# Editing a minibinder against a DUF3168 domain-containing protein

The starting design is a helical minibinder of 84 residues, and modelling finds no dependable way for it to sit on its target, a DUF3168 domain-containing protein from Rheinheimera.

Target sequence: MSDAAPIEFTIRDYLLAQPEIQALVVDRITPVYPDEDAEFPYIIYQASKPKRQRDLDGEKSDIGDFVMTFKLVAENFVQLKLLVKEVTTALEDCTDANDHYAFINIDVEEVDQEGDPEQLWVSSDLVSEITFKYMS

Starting design: NPKEEVALKLLERMVDVVLDLIDENGDEFFRIFFNFEDDDNIEEEIIEEFVKFALKIIKKFGDPDSKELKEKFKDLLEKLIKRI

This is the structural model for those sequences.
Amino acid sequence: MSDAAPIEFTIRDYLLAQPEIQALVVDRITPVYPDEDAEFPYIIYQASKPKRQRDLDGEKSDIGDFVMTFKLVAENFVQLKLLVKEVTTALEDCTDANDHYAFINIDVEEVDQEGDPEQLWVSSDLVSEITFKYMS
Amino acid sequence: NPKEEVALKLLERMVDVVLDLIDENGDEFFRIFFNFEDDDNIEEEIIEEFVKFALKIIKKFGDPDSKELKEKFKDLLEKLIKRI
Repeated sequence: MSDAAPIEFTIRDYLLAQPEIQALVVDRITPVYPDEDAEFPYIIYQASKPKRQRDLDGEKSDIGDFVMTFKLVAENFVQLKLLVKEVTTALEDCTDANDHYAFINIDVEEVDQEGDPEQLWVSSDLVSEITFKYMS
Repeated sequence: NPKEEVALKLLERMVDVVLDLIDENGDEFFRIFFNFEDDDNIEEEIIEEFVKFALKIIKKFGDPDSKELKEKFKDLLEKLIKRI
């Protein structure tokens, strides 16, 4: 049985398709770690395993949930806040679908802000709770 | 020109972000985050950062000879200066 690509790649590709996000990060959305010598700003992400909801009969439904965490890293606070605004807007507006998944709802919360004065960067974490439907 | 529309949108959003930060935090926040000295002119530094960003966006996505981009840049700069 061939599995579809991991569902988080659908979200990554959706974000990369947004012109406003492309303008800021180009293609710098990578899992776990940035590419070596990545320019600011960039986005890294991690995703939990999806879990299917069960109905009252105990059967697995075609609705799934997972959490996708983004770390947005920028060279200054204004750039960071602009990136946070663009990514949050794109995620909350997402109604994308492909042959395998249709996104129902994405709730986004900005949770942490930090900086490294020695390395001169700032970052925020966005925690996204994603509800989707399996299409086939 | 679709790239020019993205550039105009991002320039406007950057000014909105800066104005929101000023409204929420006041001048002290910029001194801390941008490492300004107490006797520095914070208004000038904010303007310099906007100009740096705008030039980068125009160079990447715009036509530097575009009248629409030049007019929008001037309007946004005036909006920022007037608020500061």

All structures and effects described here come from prediction, and real binding may differ. Each step edits the best binder so far, called the parent sequence.

## 1. Leucine 10 to aspartate

Introduced into the binder, leucine 10 to aspartate gives a predicted affinity that is compromised. The edit replaces a hydrophobic side chain in the first helix with a charged one. Neither version docks reliably, so contacts cannot explain the loss, and the edit is dropped.

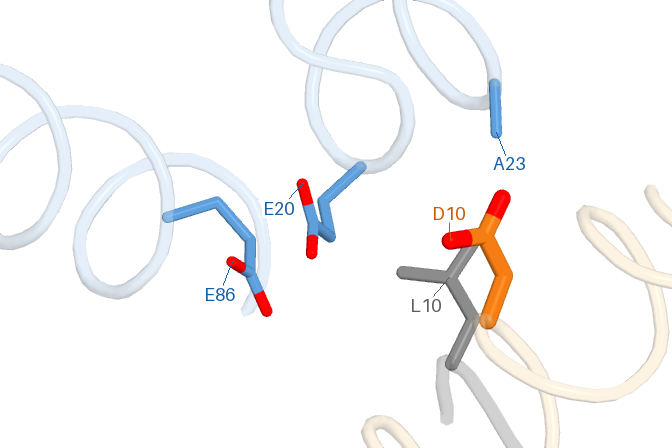
Leucine 10 to aspartate, with the old side chain in gray, the new one in orange, and target Glu20, Ala23 and Glu86 in blue. These views use one predicted model apiece and draw its polar contacts as dashes; only those that persist from model to model count as bonds in the text.

## 2. Methionine 14 to threonine and valine 17 to arginine

With methionine 14 to threonine and valine 17 to arginine, the computed affinity for the target falls. Both edits make the first helix more polar, but the binder's placement remains uncertain and their effects cannot be separated. Neither is kept.

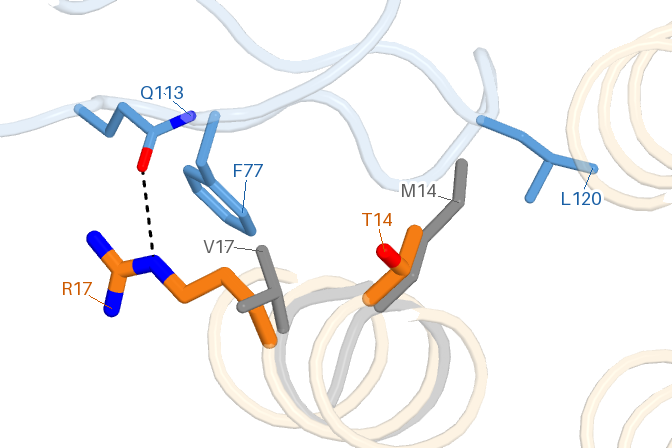
Methionine 14 to threonine and valine 17 to arginine, with the old binder superposed on the new pose, and target Phe77, Gln113 and Leu120.

## 3. Arginine 13 to aspartate

With arginine 13 to aspartate in place, the target is predicted to be engaged better than by the parent sequence. The binder now takes a defined position, with Asp13 of its first helix forming a salt bridge to target Lys85. Removing a positive charge near that lysine plausibly helps, although the new acid also lies close to target Glu86. The edit is carried forward.

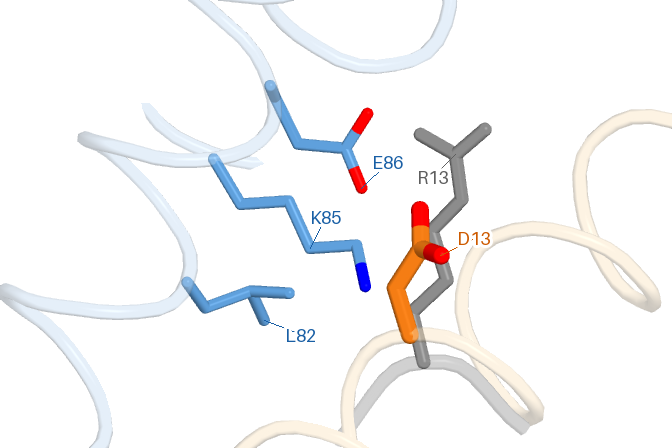
Arginine 13 to aspartate, with target Leu82, Lys85 and Glu86.

## 4. Leucine 21 to methionine

The leucine 21 to methionine variant's modelled grip is about as tight as before. This first-helix position trades contact with target Val78 for target Phe77 and Lys81, while binder Asp16 loses its salt bridge to target Lys85. Either hydrophobic side chain seems acceptable, and the parent sequence stands.

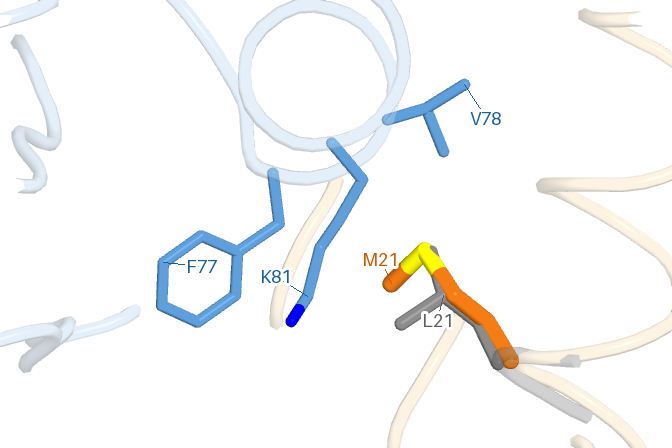
Leucine 21 to methionine, with target Phe77, Val78 and Lys81.

## 5. Leucine 10 to aspartate, alongside Asp13

Once leucine 10 to aspartate is introduced into the current parent sequence, the predicted interaction weakens sharply. Leu10 rests against target Glu20 and Glu86, whereas the variant has no reliable placement. An aspartate between these acids probably suffers repulsion as well as losing nonpolar contact. Leucine stays.

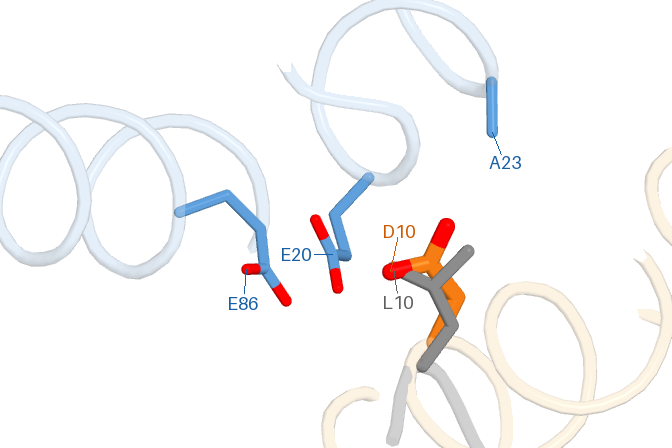
Leucine 10 to aspartate, with target Glu20, Ala23 and Glu86.

## 6. Methionine 14 to alanine and glutamate 49 to glutamine

Together, methionine 14 to alanine and glutamate 49 to glutamine give a predicted affinity that is greatly improved. Met14 lies against target Val78, while the smaller alanine only grazes Val78 and Leu82. In the third helix, Glu49 has no consistent partner, but Gln49 settles against target Asn76 and Val78 and hydrogen-bonds to Asn76 and the Phe77 backbone.

Binder Leu10 also reaches target Leu24 and Leu82, and binder Asp27 pairs with target Lys81. Salt bridges to target Lys85 and Glu86 are lost, including that of binder Asp13. Less bulk at position 14 and a neutral amide at 49 may permit a closer fit, though neither edit is tested alone. Both are carried forward.

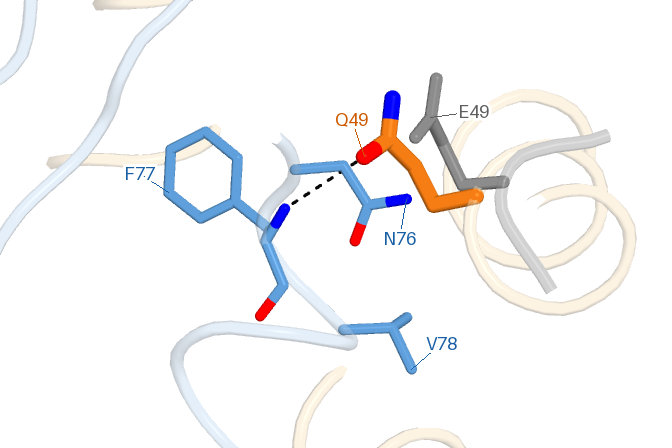
Glutamate 49 to glutamine, with the old binder superposed on the new pose, and target Asn76, Phe77 and Val78.

## 7. Edits at positions 10, 29, 52 and 60

With leucine 10 to methionine, phenylalanine 29 to tyrosine, lysine 52 to alanine and lysine 60 to aspartate, the computed affinity falls steeply. Met10 keeps target Glu20 and Leu24 and adds Ala23, but loses Leu82 and Glu86. In the second helix, Tyr29 gives up the phenylalanine's contacts with target Phe77, Gln113 and Glu114. The lysines' marginal contacts also vanish. Lost packing on two helices may explain the result, but no single edit can be blamed and none is kept.

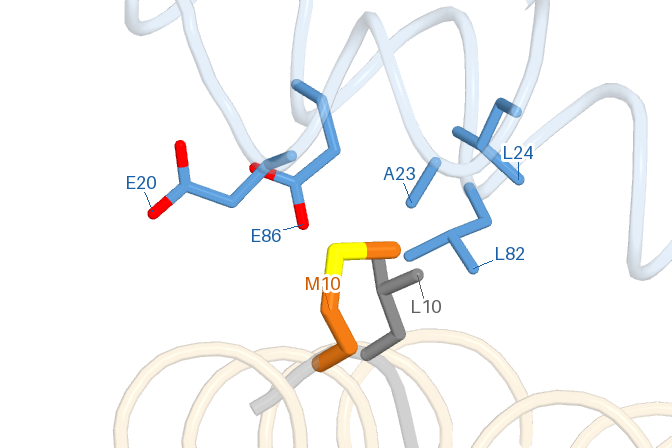
Leucine 10 to methionine, with target Glu20, Ala23, Leu24, Leu82 and Glu86.

## 8. Edits at positions 9, 29, 30 and 34

With lysine 9 to arginine, phenylalanine 29 to tyrosine, phenylalanine 30 to valine and phenylalanine 34 to tryptophan in place, modelled engagement is much worse than for the parent sequence. The original phenylalanines all meet target Phe77. Tyr29 and Val30 make no lasting target contact, and Trp34 lies against target Asn76 and Val78 instead. Arg9 turns the lysine's contact with target Glu20 into a salt bridge, which apparently cannot offset the dismantled aromatic cluster. The set is discarded.

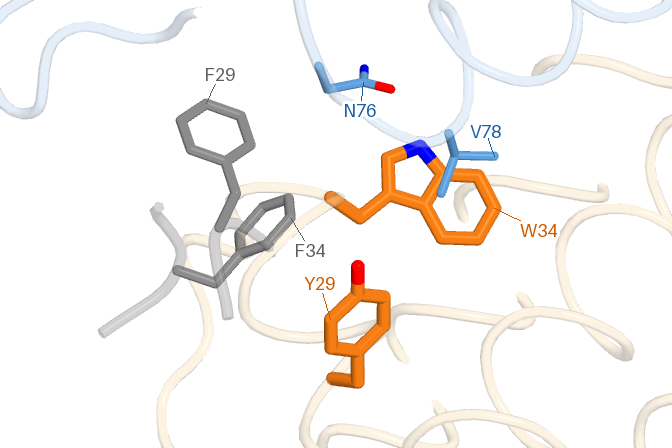
Phenylalanine 29 to tyrosine and phenylalanine 34 to tryptophan, with the old binder superposed on the new pose, and target Asn76 and Val78.

## 9. Edits at positions 6, 29, 48 and 53

The variant with valine 6 to threonine, phenylalanine 29 to tyrosine, glutamate 48 to arginine and phenylalanine 53 to valine has a predicted grip no tighter or looser than before. Here Tyr29 retains the phenylalanine's contacts and hydrogen-bonds to the backbone of target Glu114 and Gly115, so its fit appears to depend on the accompanying edits. In the third helix, Val53 keeps target Gln79 but exchanges Leu24 and Leu82 for Val78. Position 6 keeps its partners and position 48 still has none. The parent sequence is retained.

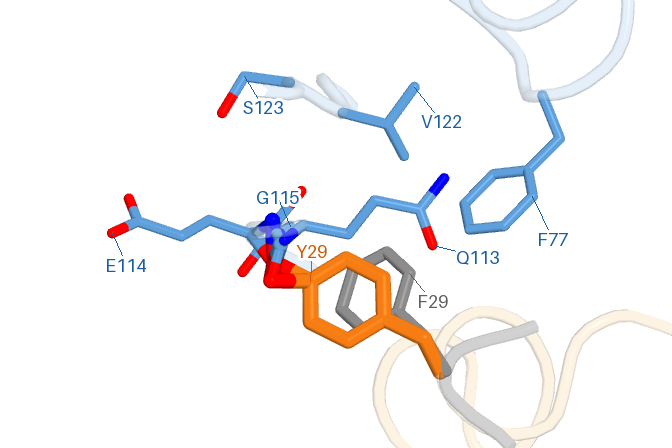
Phenylalanine 29 to tyrosine, with target Phe77, Gln113, Glu114, Gly115, Val122 and Ser123.

## 10. Phenylalanine 50 to leucine

Once phenylalanine 50 to leucine is introduced, the modelled interaction weakens greatly. Both side chains merely brush target Val78, so direct contact does not explain the loss. Elsewhere, binder Leu10 loses target Leu82, binder Phe53 loses target Gln79, and binder Gln49 loses its hydrogen bond to target Asn76. Phe50 may hold the binder's helices in register, and it stays.

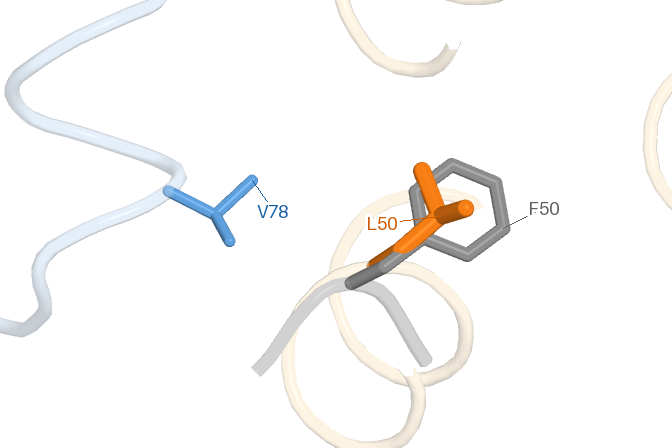
Phenylalanine 50 to leucine, with target Val78.

## 11. Leucine 10 to glutamate

Introduced into the binder, leucine 10 to glutamate gives a predicted affinity that is severely compromised. Leu10 sits among target Glu20, Leu24, Leu82 and Glu86, while the variant no longer docks reliably. Like aspartate, glutamate seems ill suited to a hydrophobic patch flanked by acids. The edit is dropped.

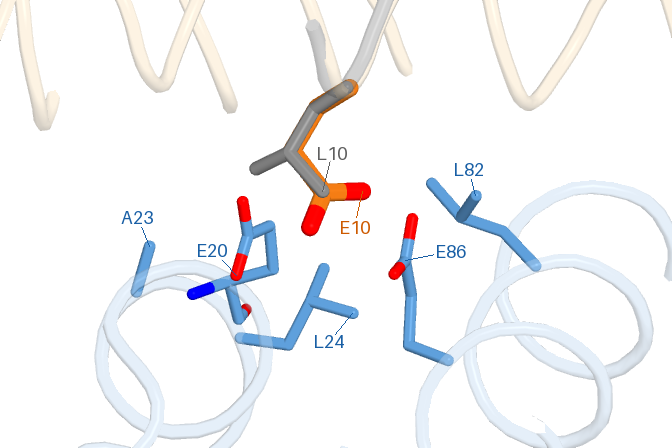
Leucine 10 to glutamate, with the variant superposed on the earlier design's pose, and target Glu20, Ala23, Leu24, Leu82 and Glu86.

## 12. Valine 6 to threonine

With valine 6 to threonine, the computed affinity stays about where it was. Both side chains rest on target Pro19 and Glu20, suggesting that their similar shape matters more than polarity near the start of the first helix. The parent sequence is unchanged.

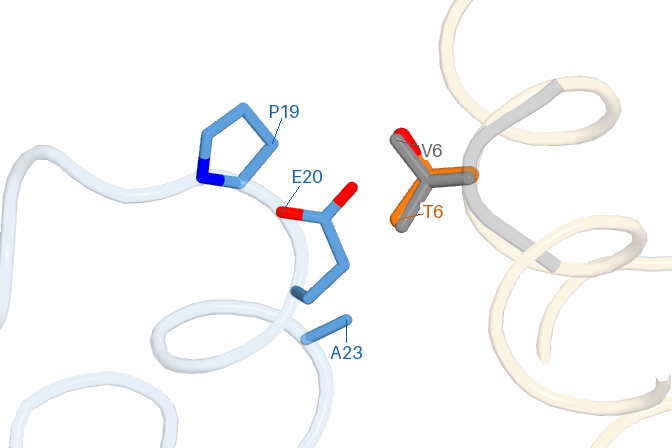
Valine 6 to threonine, with target Pro19, Glu20 and Ala23.

## 13. Edits at positions 5, 6, 21 and 53

With glutamate 5 to arginine, valine 6 to threonine, leucine 21 to methionine and phenylalanine 53 to valine in place, the target is predicted to be engaged better than by the parent sequence. Position 5 has no regular target contact before or after, and position 6 keeps its partners. Where Leu21 only skims target Lys81, Met21 lies against both Lys81 and Val78. Val53 again exchanges target Leu24 and Leu82 for Val78.

Binder Val17 also reaches target Val78, binder Gln49 shifts a hydrogen bond from target Asn76 to the Val78 backbone, and binder Lys9 pairs with target Glu86. Closer enclosure of Val78 may account for the gain, but no edit earns individual credit. All four are carried forward.

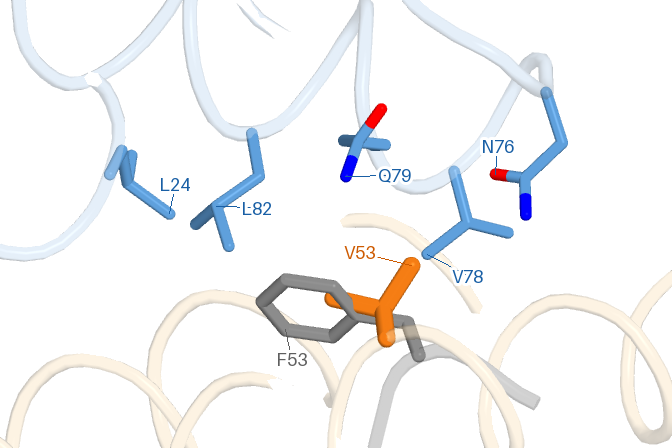
Phenylalanine 53 to valine, with target Leu24, Asn76, Val78, Gln79 and Leu82.

## 14. Isoleucine 42 to arginine

The isoleucine 42 to arginine variant's modelled grip is looser than before. Neither side chain at this third-helix position makes sustained contact with the target, so the effect is presumably indirect. Binder Val17 loses target Val78 and gains Lys85, and the salt bridge from binder Asp27 to target Lys81 breaks. Isoleucine stays.

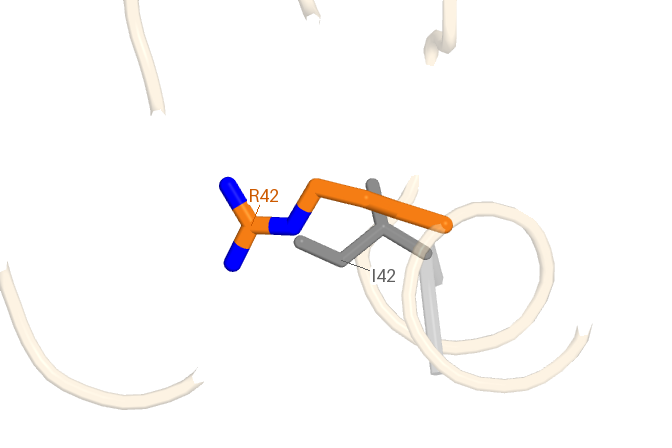
Isoleucine 42 to arginine, with no target residue near enough to be drawn.

## 15. Phenylalanine 50 to tyrosine

Once phenylalanine 50 to tyrosine is introduced, the predicted interaction weakens. The ring still only grazes target Val78, but binder Val17 and Met21 lose that residue and binder Leu10 loses target Leu24, while binder Lys52 gains a salt bridge to target Glu75. Since leucine also fares worse here, the position seems to need both the size and the nonpolar character of phenylalanine. The edit is dropped.

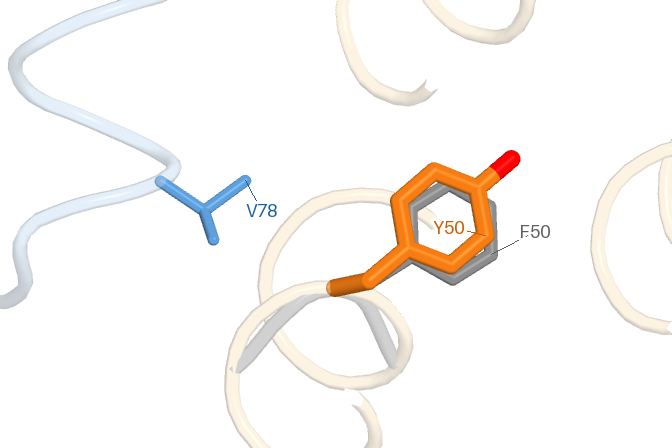
Phenylalanine 50 to tyrosine, with target Val78.

## 16. Phenylalanine 30 to isoleucine and lysine 52 to asparagine

Together, phenylalanine 30 to isoleucine and lysine 52 to asparagine give a computed affinity that is compromised. Ile30 fails to keep target Phe77, as Val30 does in step 8, and position 52 remains in faint contact around target Asn76. Binder Val17 and Met21 again lose target Val78. The missing ring is a plausible cause, though it is not isolated. Neither edit is kept.

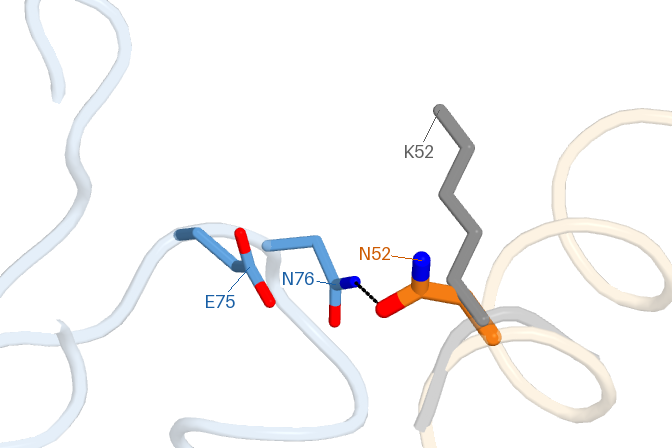
Lysine 52 to asparagine, with target Glu75 and Asn76.

## 17. Aspartate 13 to threonine and phenylalanine 29 to isoleucine

With aspartate 13 to threonine and phenylalanine 29 to isoleucine, the predicted affinity falls. Thr13 keeps target Lys85, adds Leu82 and replaces the like-charge approach to Glu86 with a hydrogen bond. Ile29 preserves the phenylalanine's partners. Binder Val17 loses target Val78, and binder Lys9 switches its salt bridge from target Glu86 to Glu20. These contacts do not clearly explain the decline, and both edits are dropped.

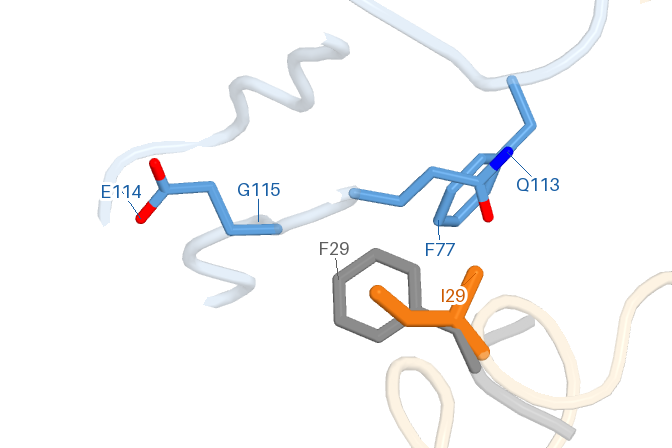
Phenylalanine 29 to isoleucine, with target Phe77, Gln113, Glu114 and Gly115.

## The best design

The best design comes from step 13 and differs from the start at Arg5, Thr6, Asp13, Ala14, Met21, Gln49 and Val53. Its interface is modelled with confidence, and its predicted binding is far better than the starting design's.

Final sequence: NPKERTALKLLEDAVDVVLDMIDENGDEFFRIFFNFEDDDNIEEEIIEQFVKVALKIIKKFGDPDSKELKEKFKDLLEKLIKRI

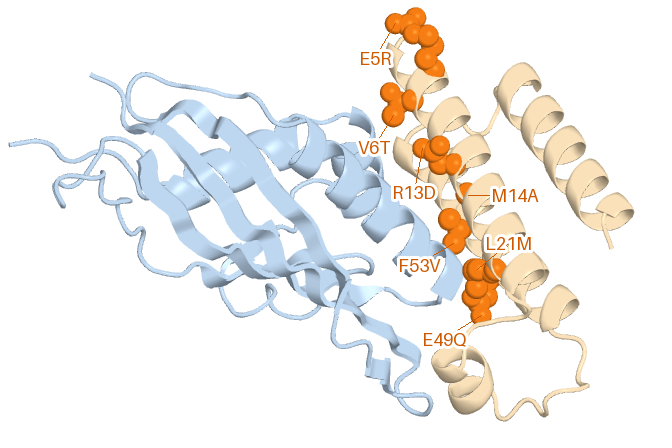
The final complex, with the target in pale blue, the binder in pale orange and the side chains that differ from the start as orange spheres.

## What the target wants from a binder

The predictions favor nonpolar coverage of the target helix that bears Phe77, Val78 and Leu82. Binder phenylalanines 29, 30, 33 and 34 gather around target Phe77, while binder Val17, Val18, Met21 and Val53 enclose target Val78. Binder position 10 is best served by leucine, which spans target Leu24 and Leu82.

Polar groups complete the modelled interface. Binder Gln49, introduced together with the small Ala14, hydrogen-bonds to the backbone of target Phe77 and Val78. Binder Lys9, Asp27 and Lys56 pair with target Glu86, Lys81 and Glu75, respectively. Aspartate is preferred to arginine at binder position 13, beside target Lys85, and position 6 accepts valine or threonine.

The predictions argue against acids at binder position 10 and, less conclusively, against smaller aliphatic side chains at 30. They also favor keeping binder Ile42 and Phe50, which appear to support the interface despite making little or no contact with the target.